Client: A tryptophan lies beside a proline-rich loop at this site on the ribosomal protein S18 acetylase RimI-like enzyme from Actinomycetospora. The target sequence is: MTGPTITLHDARPDAEPGLGALRGYVGDVIGRMNGRPATDEEIDAFVAESPHGGLVPPEGVFVLALGAEDTVLGCAGLRFVGPGVPDDAAEIKRMWTAPAARGLGVGKALLDDLLRRAREAGRARVVLDTRADLVEARTLYERAGFVEVEPYNANPYAQVWYALDLR

The binder is an antibody Fv, starting as: VH: QVQLVQSGAEVKKPGSSVKVSCKASGYTFTSGGPHWVRQAPGQGLEWIGVIYPDSGTTAYNQKFKGRATITADKSTSTAYMELSSLRSEDTAVYYCARIDYRDKPGDHAFSVWGQGTLVTVSS VL: QIQLTQSPSSLSASVGDRVTITCSASSSFGVLYWYQQKPGKAPKAWIYKTSNLASGVPSRFSGSGSGTDYTLTISSLQPEDFATYYCQQATEDTSTFGGGTKVEIK

Computed backbone of the complex, before any changes:
Amino acid sequence: MTGPTITLHDARPDAEPGLGALRGYVGDVIGRMNGRPATDEEIDAFVAESPHGGLVPPEGVFVLALGAEDTVLGCAGLRFVGPGVPDDAAEIKRMWTAPAARGLGVGKALLDDLLRRAREAGRARVVLDTRADLVEARTLYERAGFVEVEPYNANPYAQVWYALDLR
Amino acid sequence: QVQLVQSGAEVKKPGSSVKVSCKASGYTFTSGGPHWVRQAPGQGLEWIGVIYPDSGTTAYNQKFKGRATITADKSTSTAYMELSSLRSEDTAVYYCARIDYRDKPGDHAFSVWGQGTLVTVSS
Amino acid sequence: QIQLTQSPSSLSASVGDRVTITCSASSSFGVLYWYQQKPGKAPKAWIYKTSNLASGVPSRFSGSGSGTDYTLTISSLQPEDFATYYCQQATEDTSTFGGGTKVEIK
């Protein structure tokens, strides 16, 4: 008997099972912004106004991390087109690990997979924005070689911007 | 100091085009815009769109899509907004604006504005 | 597209009055800001992220709200507060302004 295996799967963020992960991400973002749990109505509005965020082929990809019995452990997306995204770059969006799955290496597995995809697409850089209080995620990015950069977009939920040179 | 300096007032005929410039200084040109916002006499603010000069990507208010074109010249730190097929309703003060993250950490409001450019569309 | 409705469109008030301005959004998606504009001047950023006062904004100003309904309140109106106030809702892709509320001398 081996330990739990993380498997990575392409999914749509606007349909199940991807939608459930997206709603988890959105709830976390809104909850941190407002300092209280997000309501279903707030999550519904976000999803209605940004159903896939460019995270569907060919503009991007959305990836689920699944565990035993197809339990959703987390998600992340990579897009090649978006506000402020340079032609030679890809952008990571919607990086999220379910609370019960934290500390299991899910974020690293997702990040490594997205960096591989960016390289295979011939991208010279990967960029992302995040929140300052997401210390675990920031540590993950910095260990992977991301460095803090000037803001490349005006995302109102973002507080910190990162880039990784793939070459 | 962060500054946005715009081109001078213009008078245009209906059906023509106008191109307003916005020269930036005192910050990295690629950060936080610039955005374009207009205000007709006695009216409210209306967002037109944005360019991110490093990437060249743009986004537009749907109302102006097809008529507004926002461009940038990184070598001169200057953004441009061109509005075509002008009508009398396009008479307004046109502003460029940006977010200045150095003034307040995590601040995402338009904190730096150009002086405005009056565009008058008259027959 | 997100729409913002400000209410009232104008009001007359006296120095010392408590003034409340509302901004109602068609969606809770996005982040809400407030701006002050005086005649002939560009707008100034006033309140960030619903309730955070910009540098130099007097403490008589406050912002609150949740979901789709937001307010800007001036607890005791001063002569320098006569201006037009705009809400703005921003997303990663778009920005929308409210129609404005003009605060006039009674």
């Amino acid at each position: 008997m081996t330990g739990p295996t993380i498997t990575l799967h392409d999914a749509r963020p606007d349909a199940e099972p991807g939608l459930g992960a997206l709603r988890g991400y959105v709830g976390d973002v809104i909850g941190r912004m407002n300092g209280r749990p997000a309501t279903d109505e707030e999550i519904d509005a976000f999803v209605a106004e940004s159903p896939h965020g460019g995270l569907v082929p060919p503009e991007g990809v959305f990836v689920l991390a699944l565990g035993a019995e197809d339990t959703v452990l987390g998600c992340a997306g990579l897009r090649f087109v978006g506000p402020g995204v340079p032609d030679d770059a890809a952008e990571i969006k919607r990086m999220w690990t379910a609370p019960a799955a934290r500390g299991l290496g899910v974020g690293k597995a997702l990040l490594d997979d997205l960096l591989r995809r960016a390289r295979e697409a011939g991208r010279a850089r990967v960029v992302l924005d995040t929140r300052a209080d997401l210390v675990e995620a920031r540590t993950l990015y910095e260990r992977a070689g991301f460095v803090e950069v000037e803001p490349y977009n005006a995302n109102p939920y973002a507080q910190v911007w990162y880039a990784l040179d793939l070459r | 100091q962060v500054q946005l300096v715009q081109s001078g007032a213009e008078v245009k005929k209906p059906g023509s085009s106008v191109k307003v410039s916005c020269k930036a200084s005192g910050y990295t040109f690629t950060s936080g815009g610039p955005h374009w916002v207009r205000q007709a006499p006695g009216q409210g603010l209306e967002w037109i769109g944005v360019i991110y000069p490093d990437s060249g990507t743009t986004a537009y208010n749907q109302k102006f899509k097809g008529r507004a074109t926002i461009t940038a010249d990184k070598s001169t730190s200057t953004a441009y907004m061109e509005l075509s097929s002008l009508r009398s309703e396009d008479t307004a003060v046109y502003y460029c604006a940006r977010i200045d993250y150095r003034d307040k950490p995590g601040d995402h409001a338009f904190s730096v504005w150009g002086q405005g450019t009056l565009v008058t569309v008259s027959s | 597209q997100i729409q913002l409705t400000q209410s009232p469109s104008s009001l007359s008030a006296s120095v010392g009055d408590r003034v409340t301005i509302t901004c109602s959004a068609s969606s809770s998606f996005g982040v809400l800001y407030w701006y002050q504009q005086k005649p002939g001047k560009a707008p100034k950023a006033w309140i960030y992220k619903t309730s955070n006062l910009a540098s130099g904004v007097p403490s008589r100003f406050s912002g609150s709200g949740s979901g789709t309904d937001y307010t800007l309140t001036i607890s005791s109106l001063q002569p320098e507060d006569f201006a037009t106030y705009y809400c703005q809702q921003a997303t990663e892709d778009t920005s929308t302004f409210g129609g404005g509320t003009k605060v006039e001398i009674k």

Consultant: Structures and binding effects alike are computed by a model here, not measured. HC and LC mark the binder's heavy and light chains, each numbered sequentially; unprefixed residues are the target's. Each round builds on the reference, the best design so far, and replacements carry forward only if the variant scores above it.

Client: What about D to Y at HC position 54 and S to A at HC position 55, in CDR-H2?

Consultant: The pair is predicted to impair binding greatly. In the reference, HC D54 grazes P86 and R125, and HC S55 rests against P86. The variant cannot be placed reliably, so its contacts offer no explanation.

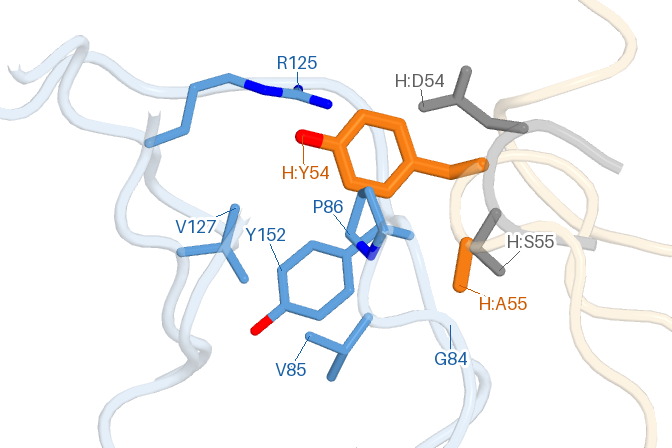
D to Y at HC position 54 and S to A at 55, overlaid on the reference pose near P86 and R125, with old side chains gray, new ones orange and target residues blue. In every panel, a dashed line is a polar contact in that particular model; a bond that most other predictions lack is treated as absent in the text.

Client: And T to N at HC position 28, in CDR-H1, with Y to N at HC position 52, in CDR-H2?

Consultant: That scores far below the reference, with no dependable pose. HC T28 only brushes E150, but HC Y52 lies against P83, G84 and N153 and hydrogen-bonds to the A154 backbone. Losing a ring that spans two target loops is the likelier cause.

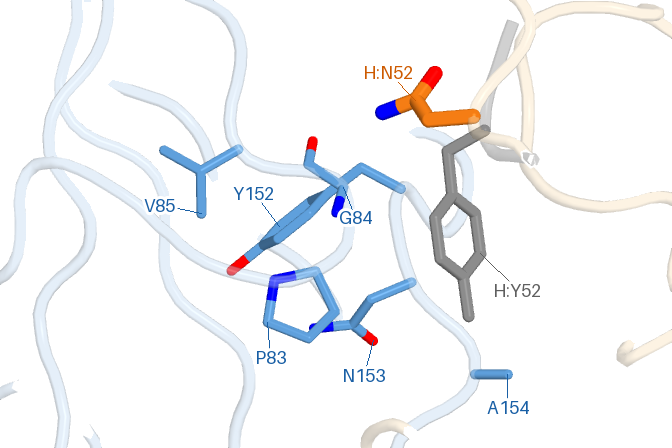
Y to N at HC position 52, overlaid on the reference pose near P83, G84, N153 and A154.

Client: Suppose T to Y at HC position 28 joins three CDR-L1 replacements: S to H at LC position 28, F to R at 29 and G to V at 30?

Consultant: That design is much less likely to bind, by the model. LC F29 normally meets helix residues F46 and E49, LC S28 skims that helix, and the LC G30 backbone hydrogen-bonds to Y157. Arginine may forfeit aromatic packing and valine may strain the loop, but no clear pose settles this.

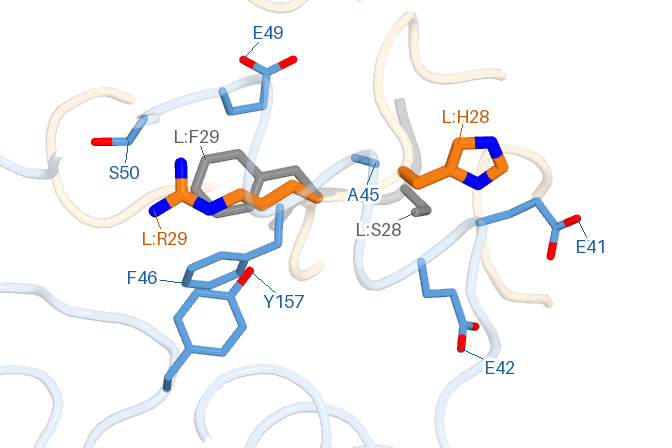
S to H at LC position 28 and F to R at 29, with E42, F46, E49 and Y157.

Client: How about S to L at HC position 55 and Y to Q at LC position 33?

Consultant: They come out behind in the prediction. HC L55 contacts Y152 instead of P86, and LC Q33 loses the tyrosine's faint touch on P156. Nearby, HC Y52 leaves P83 and G84, while HC T57 moves its hydrogen bond from the G84 backbone to that of Y152. Either replacement could be responsible.

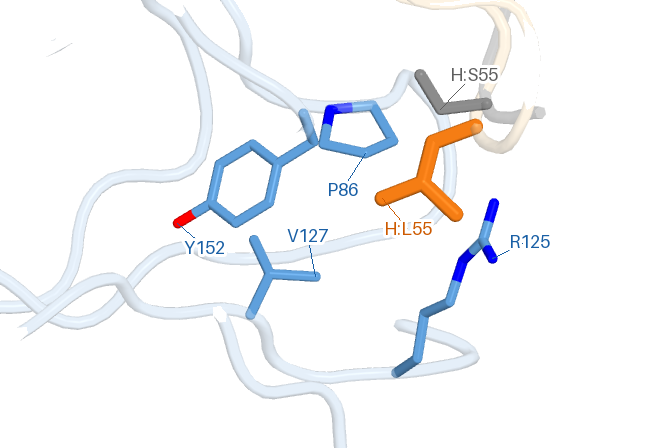
S to L at HC position 55, with the reference overlaid on the new pose near P86 and Y152.

Client: What of D to N at HC position 103, in CDR-H3, and D to Y at LC position 93, in CDR-L3?

Consultant: Together they are expected to hurt. HC position 103 has no lasting contact either way. LC Y93 keeps P83, reaches S50 and hydrogen-bonds to R79, but the binder shifts and CDR-H2 loses contacts with G84, P86 and N153. Those losses may outweigh the gains.

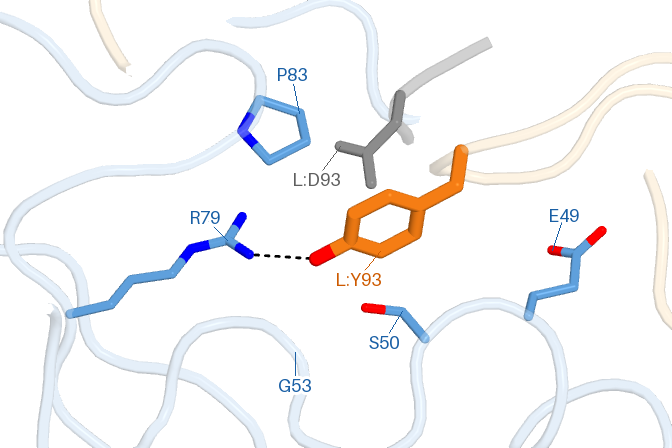
D to Y at LC position 93, with S50, R79 and P83.

Client: And T to H at HC position 28 with H to Y at HC position 108, in CDR-H3?

Consultant: This falls far behind in the prediction, and its placement is uncertain. HC H108 sits against P156 and hydrogen-bonds to the backbones of N155 and A158. A longer tyrosine probably cannot reproduce that geometry.

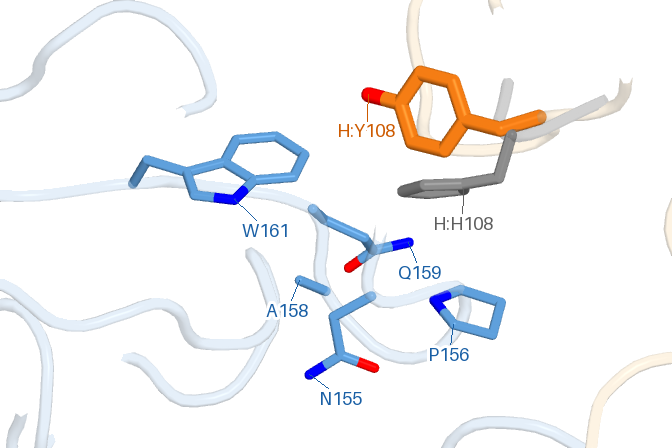
H to Y at HC position 108, with N155, P156, A158 and W161.

Client: What happens with E to W at LC position 92 and D to T at LC position 93?

Consultant: They are predicted to impair binding severely, leaving no trustworthy pose. LC E92 forms salt bridges with R79, K93 and R94, while LC D93 touches P83. Removing both acids plausibly leaves that positive cluster without a partner.

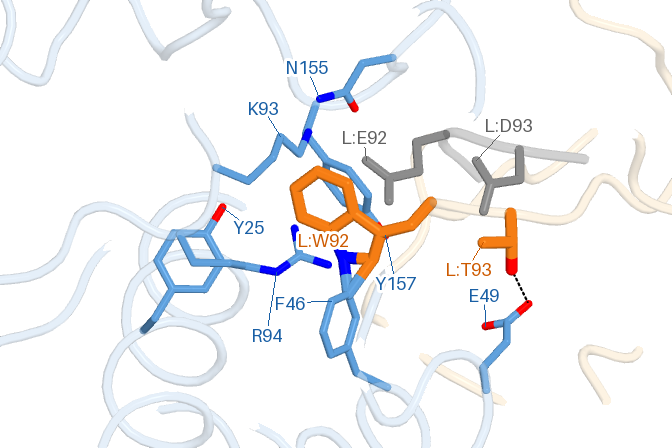
E to W at LC position 92 and D to T at 93, with K93, R94 and N155.

Client: Consider Y to I at HC position 52, S to T at 55 and Y to K at 101, plus F to P at LC position 29.

Consultant: That scores far below the reference and has no reliable placement. Besides altering the serine beside P86, it removes three interface rings, including HC Y101 in CDR-H3, which lies against P151 and W161 and hydrogen-bonds to the N153 backbone. Lost aromatic packing is a reasonable inference, though no replacement is isolated.

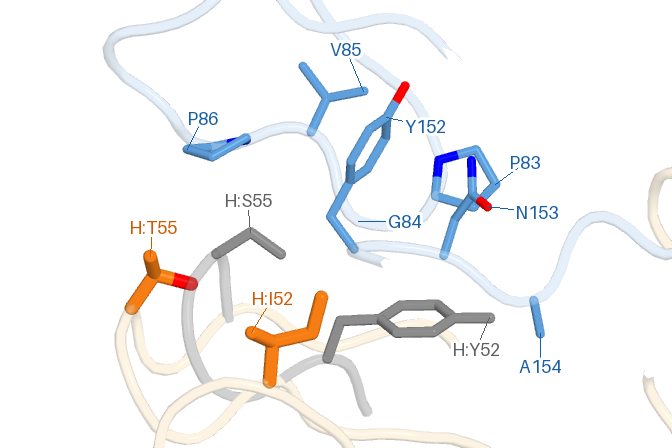
Y to I at HC position 52 and S to T at 55, overlaid on the reference pose near P83, P86 and N153.

Client: What about G to F at HC position 32 and D to L at LC position 93?

Consultant: The variant is far less likely to bind, by the model. It sits differently: HC position 32 goes from grazing P151 to grazing E49, and LC position 93 moves from P83 to E41. The added bulk may not fit the original arrangement.

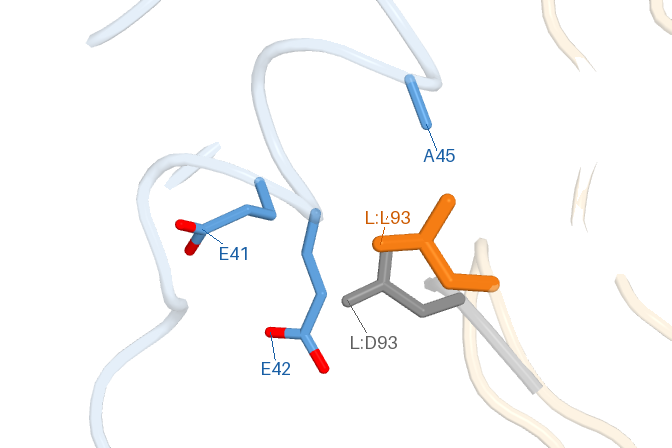
D to L at LC position 93, with the reference overlaid on the new pose near E41, E42 and A45.

Client: And H to S at HC position 108 with V to I at LC position 31?

Consultant: These are expected to hurt badly, and no firm pose emerges. Serine is probably too short for the histidine's hydrogen bonds, while isoleucine might crowd P156 and Y157, where LC V31 nestles.

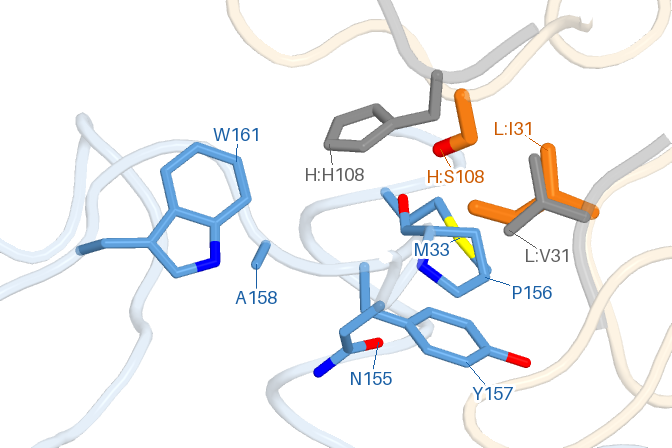
H to S at HC position 108 and V to I at LC position 31, with P156, Y157 and A158.

Client: How does H to N at HC position 108 fare with S to I at HC position 31?

Consultant: It scores far below the reference, again without a credible pose. HC S31 merely skims E150 and P151. Tyrosine, serine and asparagine at HC position 108 all accompany large losses, suggesting that histidine's shape and polarity matter together, although each comes with another replacement.

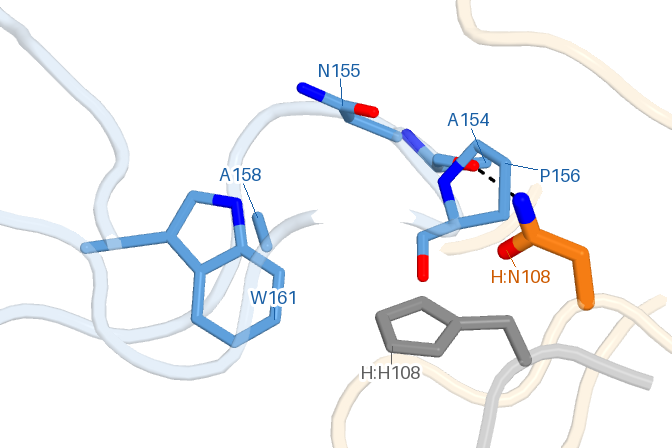
H to N at HC position 108, with N155, P156 and A158.

Client: What of T to S at HC position 57, in CDR-H2, and G to P at HC position 106, in CDR-H3?

Consultant: The pair is predicted to improve binding and becomes the reference. HC S57 keeps the hydrogen bond to the G84 backbone. Where glycine hardly reaches Q159, HC P106 presses against Q159 and W161. LC K49 also gains M33, while LC S27 loses E49. Proline may stiffen the loop and add nonpolar surface, but its contribution is not separated from the serine's.

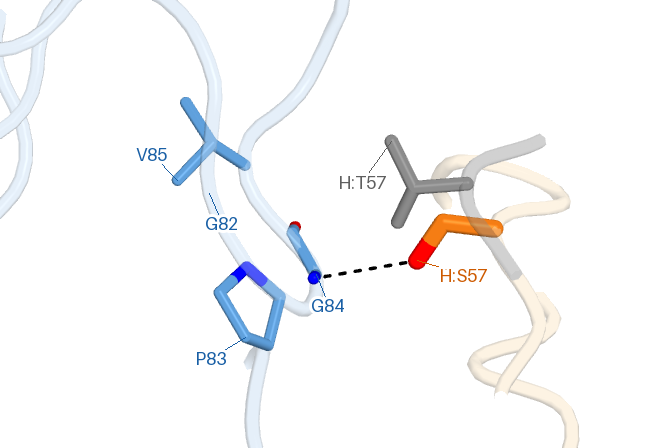
T to S at HC position 57, with P83, G84 and V85.

Client: Suppose the HC takes S to T at position 31, Y to F at 52, S to G at 55 and D to P at 107?

Consultant: That comes out behind the new reference in the prediction. HC T31 only touches E150, where serine now makes a hydrogen bond. HC F52 exchanges P83 and A154 for Y152, HC G55 gives up packing against G84, and HC position 107 stays unengaged. HC S57 loses its bond to G84, and LC E92 trades R79 for R94. The missing hydrogen bonds may explain the decline.

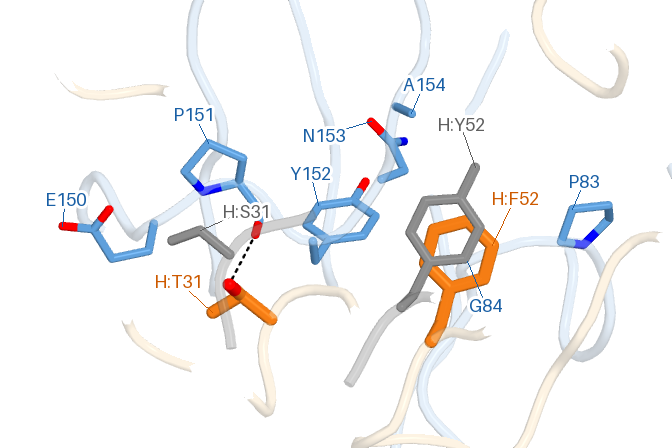
Y to F at HC position 52 and S to T at 31, with G84, E150, Y152 and N153.

Client: And T to L at HC position 30 with G to W at HC position 32?

Consultant: They are expected to hurt substantially. Both original CDR-H1 residues lightly touch P151, and neither newcomer holds a contact. That hardly explains so large a drop, though both aromatic replacements of HC G32 may distort the loop.

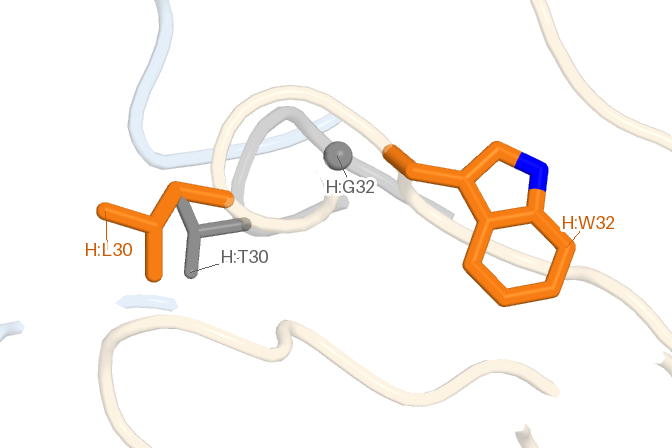
G to W at HC position 32 and T to L at 30, with the reference overlaid on the new pose and no target residue close enough to draw.

Client: What about D to Y at HC position 54, S to A at 55, D to Y at 103 and F to L at 110?

Consultant: This scores above the reference and takes its place. HC Y54 lies against V149 and E150, where aspartate has no stable contact, and HC A55 meets P86 instead of G84. HC Y52 moves from P83 and G84 to P151 and Y152, while HC S57 trades its G84 hydrogen bond for packing. HC Y103 and HC L110 make no persistent contact. The same CDR-H2 pair scores poorly in the first round, so its effect apparently depends on the other replacements present.

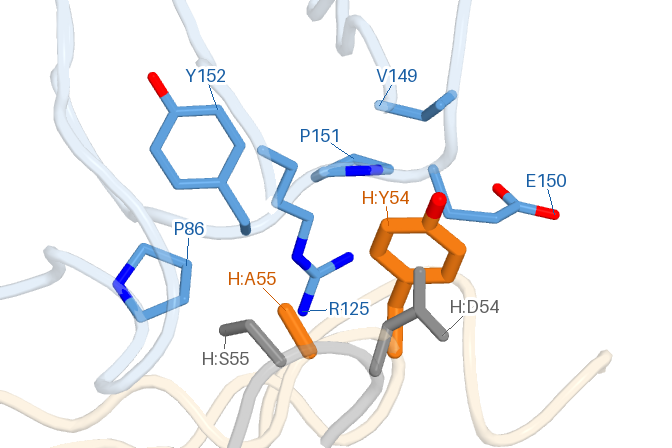
D to Y at HC position 54 and S to A at 55, with the reference overlaid on the new pose near P86, V149 and E150.

Client: Which design is best overall?

Consultant: This last one, with HC Y54, A55, S57, Y103, P106 and L110 and an unchanged LC. It scores far above the start, with a confidently modelled interface: VH: QVQLVQSGAEVKKPGSSVKVSCKASGYTFTSGGPHWVRQAPGQGLEWIGVIYPYAGSTAYNQKFKGRATITADKSTSTAYMELSSLRSEDTAVYYCARIDYRYKPPDHALSVWGQGTLVTVSS VL: QIQLTQSPSSLSASVGDRVTITCSASSSFGVLYWYQQKPGKAPKAWIYKTSNLASGVPSRFSGSGSGTDYTLTISSLQPEDFATYYCQQATEDTSTFGGGTKVEIK

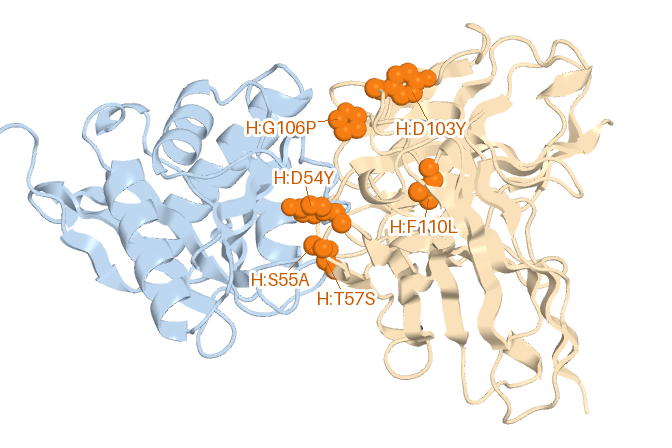
The final complex, target pale blue and binder pale orange, with side chains that differ from the start as orange spheres.

Client: So what does this target want from a binder?

Consultant: The predictions favor rings along the loop from V149 to A158: HC Y52 and HC Y54 on its early part, HC Y101 against P151 and W161, and HC H108 against P156 and W161, hydrogen-bonded to the A158 backbone. They favor acids facing the basic cluster, with LC E92 pairing with K93 and R94, and LC D93 with R79. LC F29 on F46 and LC V31 on M33, P156 and Y157 supply nonpolar packing.

Small side chains at HC positions 55 and 57 appear to suit G84 and P86. HC P106 may help through loop shape, since HC P105 is what meets Q159 in the final model. Because every round combines replacements, the cautions are inferences too: avoid bulk at HC position 32, replacing HC H108, stripping the interface rings or neutralizing the CDR-L3 acids.